Side-chain edits in a nanobody against a Tetrasphaera protein

The target was the peptidase S33 tripeptidyl aminopeptidase-like C-terminal domain-containing protein from Tetrasphaera.

Target sequence, possibly a single domain of the protein: MSIGAASRLATQPSAVVDISGGNDTTPADAAELTSPLLLIGSANDSSTPMTRLREIEKAATNASSVTVREVPGDAHASAIFDGPSGESVLNDIVSFLDEHAAAN

Starting nanobody, numbered sequentially along the chain: EVQLVESGGGLVQAGGSLRLSCAASGFTSTYRITYWYRQAPGKEREWVAAITNGGKTYYADSVKGRFTISRDNSKNTVYLQMNSLKPEDTAVYYCNVIDFEGFLLITQYWGQGTQVTVSS

Modelled complex:
């Protein structure tokens, strides 16, 4: 599922985390999202460059917040979780969800 | 319908062991990260252990060397083996699953919790 698919759901998620994503995402798709957005990517990821994540960030003008987390290295997608930044990224996701999705 | 069911909690003397289980059903996605959290009375809920879809494990400093998170894919169940239990481990323990479709978080799910009480 892409950011575009999530934005078109009848009830958008209370928070969205996109990891090395945006391969199928257009600026128009990002503009439709109204949920808080956390974008996570690697500085040297050749599959999804950080410049693409920054374009998504810029286009997400209707999101209630947008945060970009850049980690060192070239890990792509789920490989980030298994690499040297894995623990810190998992903590960032938990903190983000606690702030926006799970706070009671 | 997605469901998470924790079990294995109980009363144990300090130095003892318990194994918690988090049985999952109803997931159709291909990537999940499972956490164990705990919440003691009057305290904020805190992260304890995590296991990624690839099997990489992470632990809070307060439990390293004593707790082990593991997964049995044939039963769709994640375990928390808790050894050398201390009274400060007393809490309600929650299973939390972060569910992804592709590279986008779909949602997260919480179980109802299971009580662990460690007596001195």
């Amino acid at each position: 599922m892409s950011i575009g698919a999530a934005s078109r759901l009848a009830t958008q998620p209370s928070a969205v985390v996109d990891i090395s994503g945006g391969n199928d995402t257009t600026p128009a798709d990002a503009a439709e999202l109204t949920s808080p957005l956390l974008l996570i990517g690697s500085a040297n990821d050749s599959s999804t460059p950080m410049t693409r994540l920054r374009e998504i960030e810029k286009a997400a003008t209707n999101a209630s917040s947008v945060t970009v987390r850049e980690v060192p290295g070239d890990a792509h997608a789920s490989a980030i979780f298994d690499g040297p930044s894995g623990e810190s990224v998992l903590n960032d996701i938990v903190s983000f969800l606690d702030e926006h999705a799970a706070a009671n | 319908e997605v469901q998470l069911v924790e079990s294995g909690g109980g009363l144990v003397q300090a130095g003892g062991s318990l194994r918690l289980s988090c049985a999952a059903s109803g997931f159709t996605s291909t990537y999940r990260i499972t956490y164990w959290y705990r919440q003691a009375p009057g305290k904020e809920r805190e992260w304890v252990a995590a296991i990624t879809n690839g099997g990489k494990t992470y632990y809070a400093d307060s439990v390293k060397g004593r707790f082990t998170i593991s997964r049995d894919n044939s039963k769709n169940t994640v375990y928390l083996q808790m050894n050398s239990l201390k009274p400060e481990d007393t809490a309600v323990y929650y299973c939390n699953v972060i569910d992804f479709e592709g590279f986008l978080l779909i949602t997260q799910y919480w179980g109802q919790g299971t009580q662990v009480t460690v007596s001195s």

All structures and changes in binding described here were predicted, not measured.

The first mutant, Q to M at position 108 in CDR3, performed about as well in silico as the starting design, which remained the template. Glutamine had rested against target L97, and methionine reached A101 as well. Elsewhere, binder F100 met target F81, but binder Y35 and E101 lost hydrogen bonds to the target backbone. The gains and losses may have cancelled.

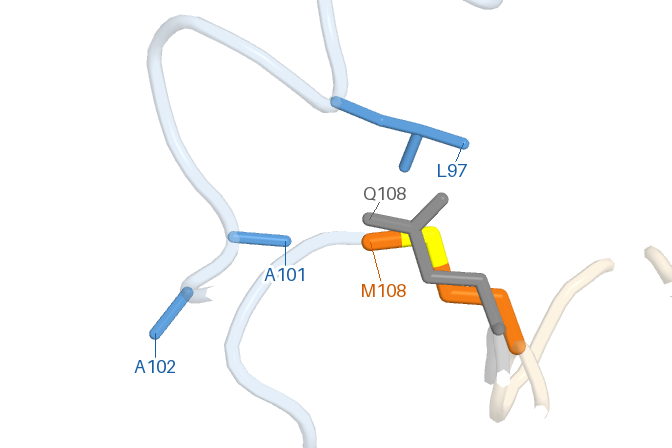
Q to M at position 108 near target L97 and A101, with the old side chain gray, the new one orange and target residues blue. The close-ups each come from a single predicted structure, whose polar contacts are dashed; a bond that most other predictions lack is treated as absent in the text.

With F to L at position 103 in CDR3, the calculation showed no preference, and the template stood. Leucine preserved the backbone hydrogen bond to target I19 and the contact with A77, and also leaned against I19. Binder R45 gained a salt bridge to target D98. The aromatic ring appeared dispensable.

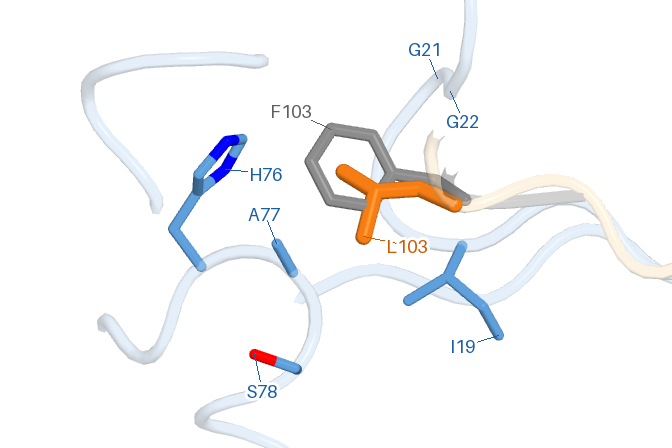
F to L at position 103, with target I19, G21, H76 and A77.

Changing Y to W at position 31 in CDR1 was neutral by the score and was not kept. Both rings lay against the target's helical residues S78 and F81, so the larger one found no new partner.

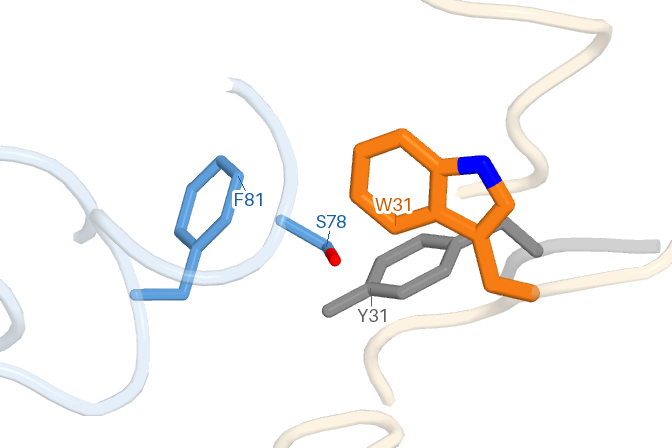
Y to W at position 31, with target S78 and F81.

The mutant with F to V at position 103 tied with the template in silico and did not replace it. Valine, like leucine, held the backbone bond to target I19 and touched I19 and A77, while binder W47 picked up target E87. A main-chain bond can survive a change of side chain, which may explain why hydrophobic residues of such different sizes served equally.

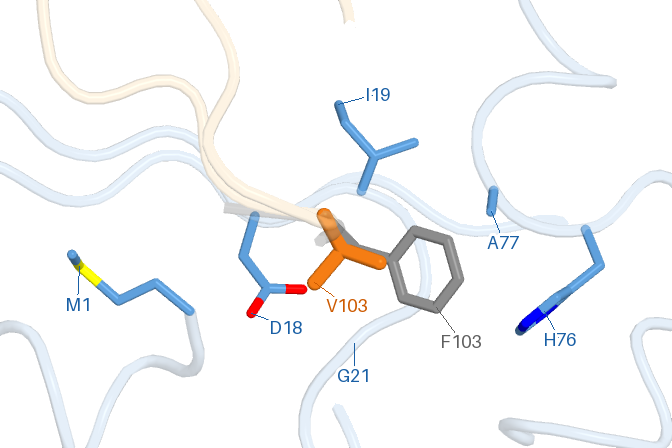
F to V at position 103, with target I19, G21, H76 and A77.

T to K at position 52 in CDR2 was disfavored by the calculation and dropped. Threonine had sat against target F81 and hydrogen-bonded to D82. The mutant could not be placed reliably on the target, so its contacts were unknown. Lysine's charge might seem to suit an aspartate, but its long chain may not have fitted.

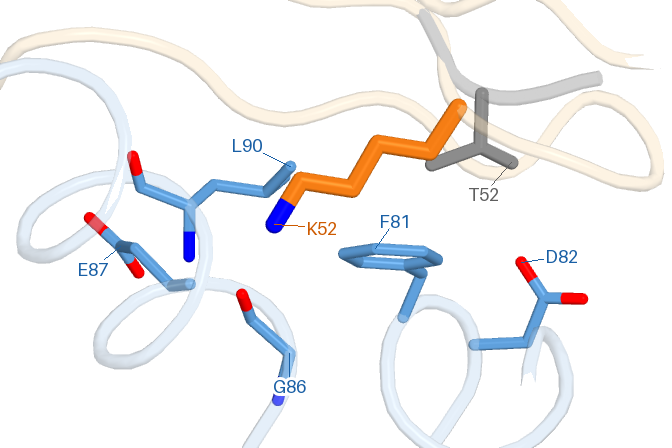
T to K at position 52, overlaid on the template's pose, with target F81, D82 and L90.

An edit of Y to I at position 31 outperformed the template in silico, and this mutant became the new template. Tyrosine had touched target S78 and F81, whereas isoleucine touched only S78. Meanwhile binder F100 reached target F81, and binder F103 reached target S20 and G21. Since tryptophan had brought no benefit, one reading is that removing the bulky ring let CDR3 settle against more of the target.

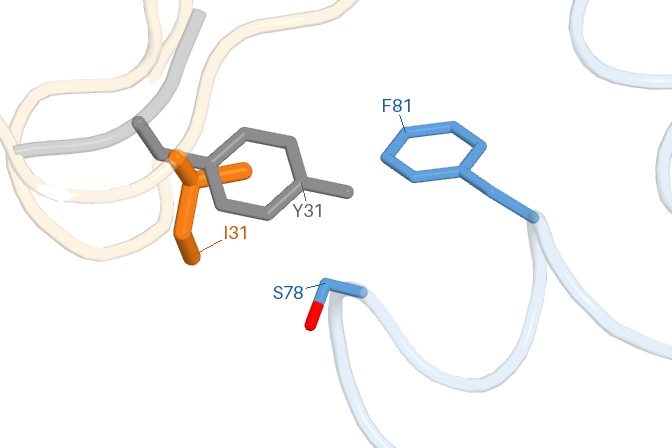
Y to I at position 31, with target S78 and F81.

The calculation favored K to T at position 56 in CDR2, so the template now carried both I31 and T56. Lysine had lain against target D82 without forming a salt bridge. Threonine kept the contact and added a hydrogen bond. A short, well-placed hydroxyl was apparently a better partner for the aspartate than a flexible chain of opposite charge.

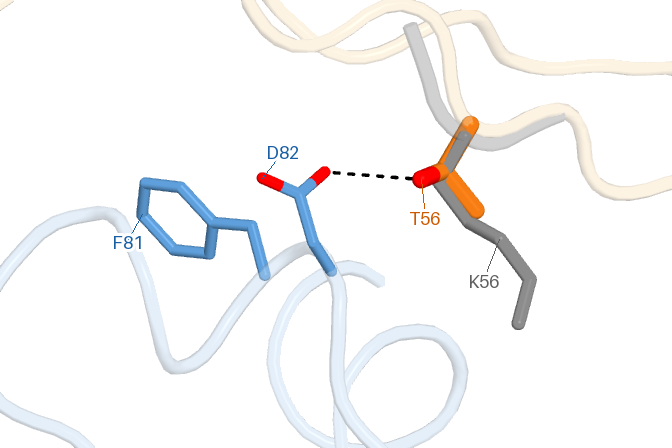
K to T at position 56, with target F81 and D82.

E to G at position 101 in CDR3 proved inferior by the score and was discarded. Glutamate had rested on target M1 and shared a backbone hydrogen bond with it, but glycine only grazed that residue. Although binder F100 gained target I93, framework-side contacts also fell away: binder Y35 lost its bond and contact to target L90, and binder Y37 left target V94. Glycine's flexibility may have loosened the loop.

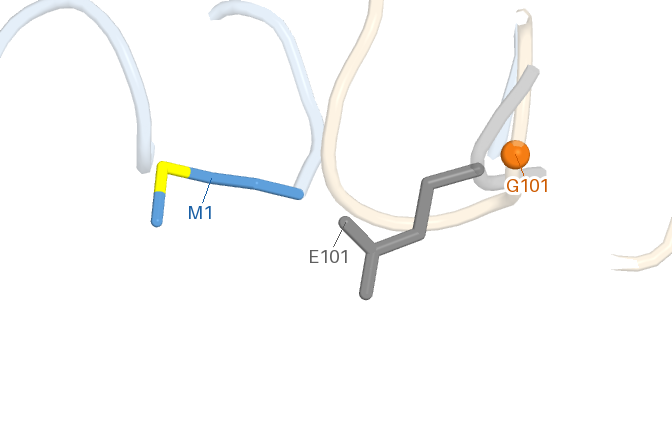
E to G at position 101, with target M1.

The mutant carrying Y to F at position 58, beside the CDR2 turn, underperformed by a wide margin in silico and was set aside. The ring still lay against target G86, E87 and L90, but without the hydroxyl it could not hydrogen-bond to the backbone of F81. Binder W47 also lost target E87. Because the two side chains differ only in that hydroxyl, the result pointed to its bond as an important anchor.

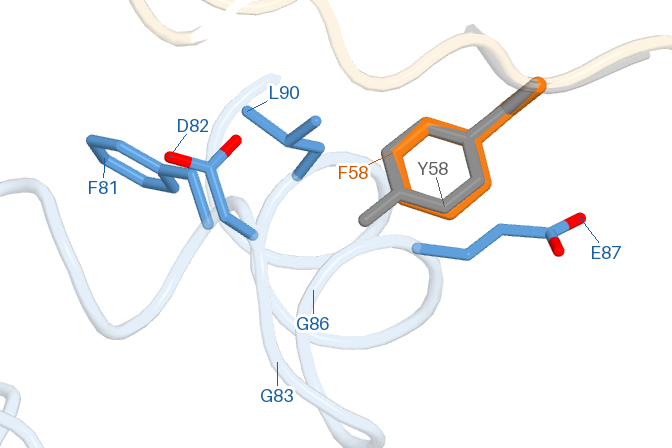
Y to F at position 58, with target F81, G86, E87 and L90.

Replacing T with A at position 52 was disfavored by the calculation, and threonine stayed. Alanine still touched target F81 but could not bond to D82. The backbone of binder G54, G55 and T56 formed hydrogen bonds to that aspartate instead, while binder W47 lost target E87. The substitute bonds apparently did not make up for the threonine.

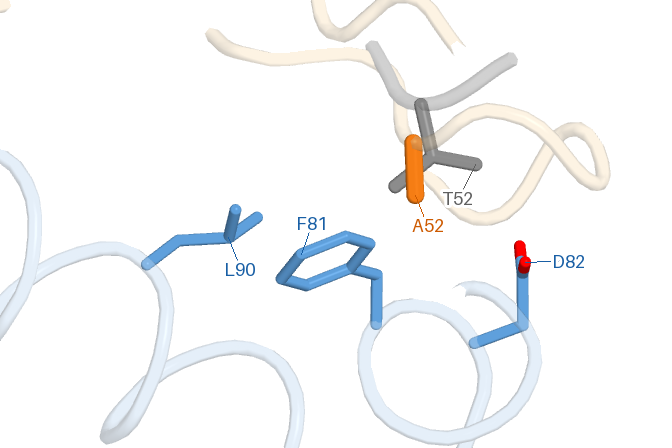
T to A at position 52, with target F81, D82 and L90.

By the score, F to I at position 100 in CDR3 was inferior, leaving the template unchanged. Phenylalanine had spanned target I19, in a strand, and F81, in a helix, whereas isoleucine reached only F81. Binder I98, E101 and I106 also lost contacts with target I93, M1 and P13, respectively. The smaller side chain probably filled this hydrophobic space less well.

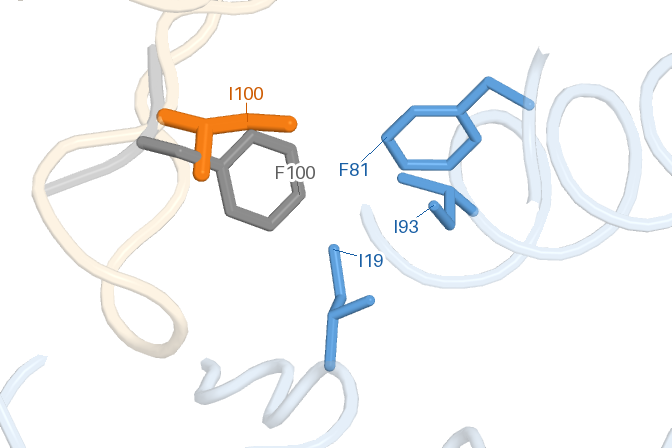
F to I at position 100, with target I19, F81 and I93.

G to I at position 102 in CDR3 underperformed in silico and was not adopted. Glycine had scarcely met target M1, and isoleucine made a backbone hydrogen bond to it. Binder I98 shifted from target I93 to L97, and binder L105 and I106 gained target P13 and V17, respectively. However, binder Y37 and E101 lost their side contacts with target V94 and M1. A beta-branched residue may have distorted a turn that suited glycine, offsetting the new bond.

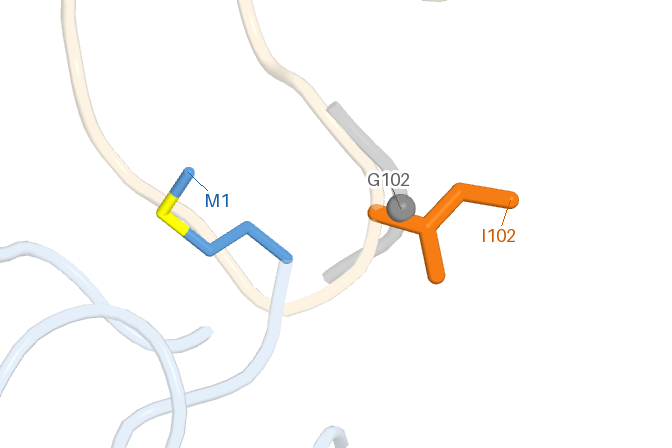
G to I at position 102, with target M1.

The calculation strongly disfavored T to N at position 52, and the edit was dropped. No dependable bound arrangement emerged to compare with threonine's contacts to target F81 and D82. Lysine, alanine and asparagine had now all fallen short, suggesting that the site needed both threonine's compact shape and its hydroxyl.

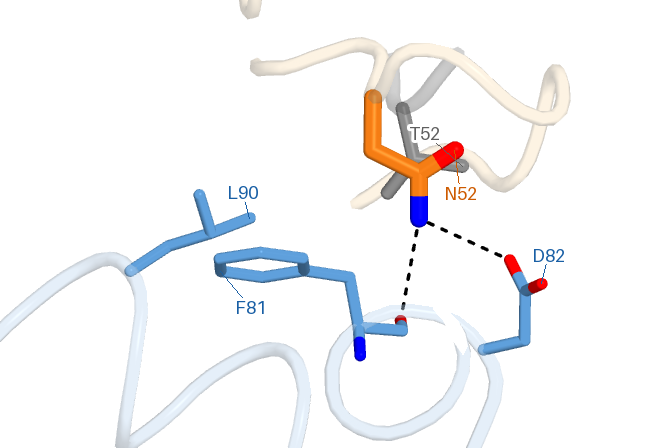
T to N at position 52, with target F81, D82 and L90.

L to I at position 104 in CDR3 was superior by the score and joined I31 and T56 in the template. Both isomers touched target M1, S2, I3, V16 and D18, so their own contacts did not explain the result. Binder F100 did gain target V17. Isoleucine favors extended backbones and may have steadied this stretch alongside the target's strand.

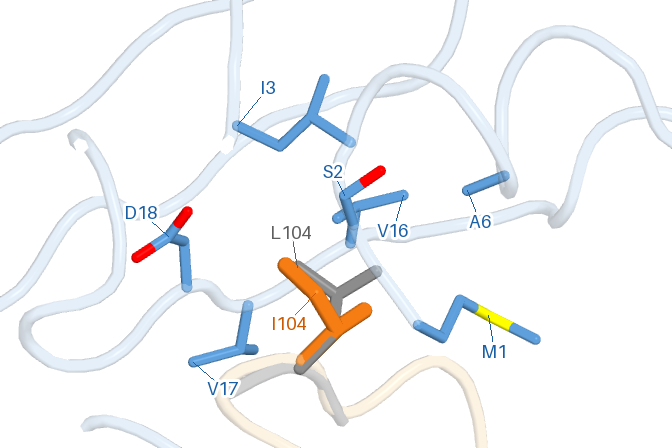
L to I at position 104, with target M1, S2, I3, V16 and D18.

With I to R at position 33 in CDR1, the mutant underperformed severely in silico and was discarded. Isoleucine had nestled against target F81 and L90, while the arginine mutant yielded no trustworthy model of the complex. A long, charged side chain was probably a poor match for that hydrophobic patch.

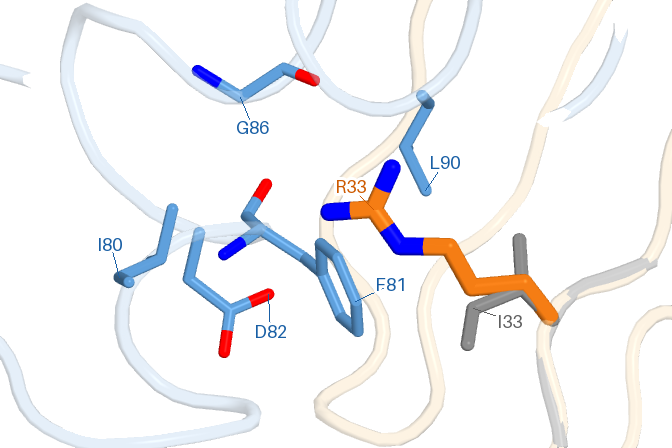
I to R at position 33, overlaid on the template's pose, with target F81, G86 and L90.

Exchanging T for N at position 56 gave a far inferior mutant by the score, so the template kept threonine. Asparagine still touched target D82, but its hydrogen bond went to the backbone instead of the side chain. Binder F103 also lost target D24. Together with the lysine comparison, this suggested that bonding to the carboxylate itself mattered, though the size of the drop was hard to explain from contacts alone.

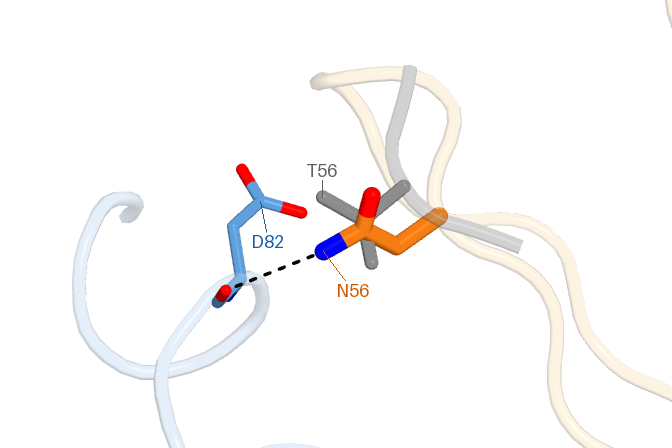
T to N at position 56, with target D82.

L to W at position 105 in CDR3 was heavily disfavored by the calculation and was not carried forward. Leucine had made a backbone hydrogen bond with target V17 and lain against V17 and L97. Tryptophan lost all of this and touched P13 instead. Binder I98 gained target L97, but binder F100 lost target V17 and binder F103 lost target S20 and G21. The large ring probably did not fit between strand and helix and displaced the loop.

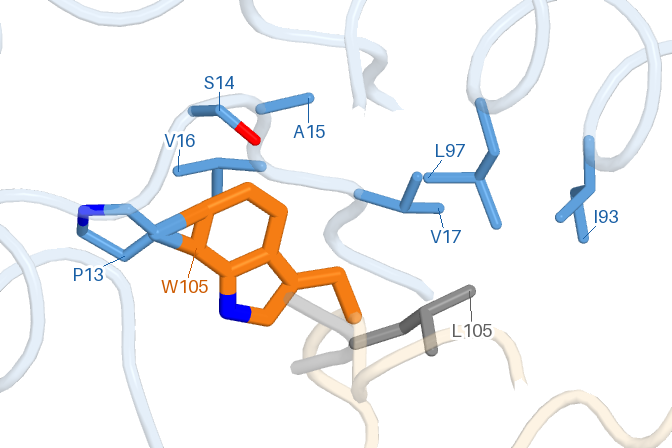
L to W at position 105, with target P13, V17 and L97.

The mutant with F to L at position 100 underperformed in silico, and the template held. Leucine retained target I19 and F81 but missed V17, which phenylalanine had also reached, and binder F103 lost target D24. As with isoleucine, an aliphatic side chain seemed unable to cover what the ring covered.

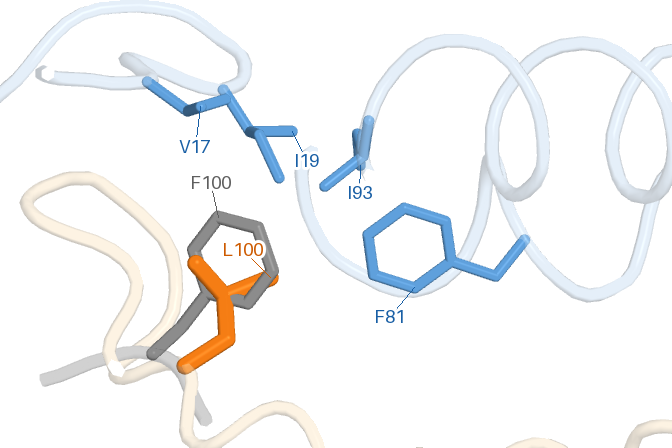
F to L at position 100, with target V17, I19, F81 and I93.

The best design carried Y to I at position 31, K to T at position 56 and L to I at position 104. It was far superior to the starting nanobody by the score, and its interface was predicted with confidence.

Final sequence: EVQLVESGGGLVQAGGSLRLSCAASGFTSTIRITYWYRQAPGKEREWVAAITNGGTTYYADSVKGRFTISRDNSKNTVYLQMNSLKPEDTAVYYCNVIDFEGFILITQYWGQGTQVTVSS

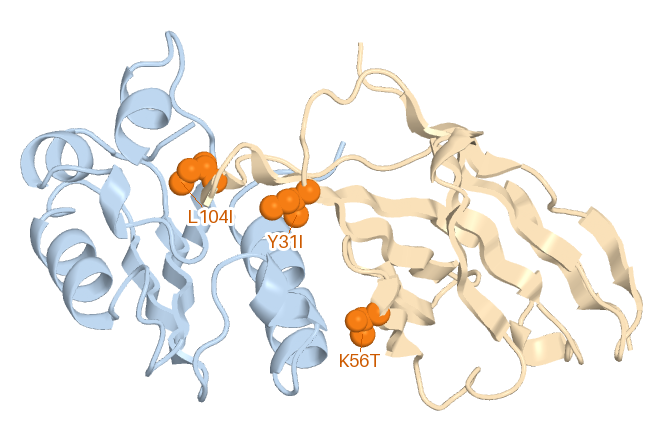
The whole final complex, with the target pale blue, the binder pale orange and the side chains that differ from the start as orange spheres.

Taken together, the predictions favored a binder that engaged both the target's strand and its helical surface. Along the strand, binder positions 103 and 105 made backbone hydrogen bonds to target I19 and V17. The preferred CDR3 side chains were isoleucine at 104, leucine at 105 and phenylalanine at 100, the last bridging target V17, I19 and F81. Position 103 accepted phenylalanine, leucine or valine, and position 108 glutamine or methionine.

On the helical side, the predictions favored hydrophobic isoleucine at binder position 33 against target F81 and L90, and isoleucine over an aromatic ring at 31. The polar requirements were narrow: threonines at binder positions 52 and 56 to bond with target D82, and tyrosine at 58 to bond with the backbone of target F81 and G83. The calculations argued against removing or replacing those hydroxyls, putting arginine at 33, enlarging 105 to tryptophan or shrinking 100. They also disfavored introducing glycine at 101 or giving it up for isoleucine at 102.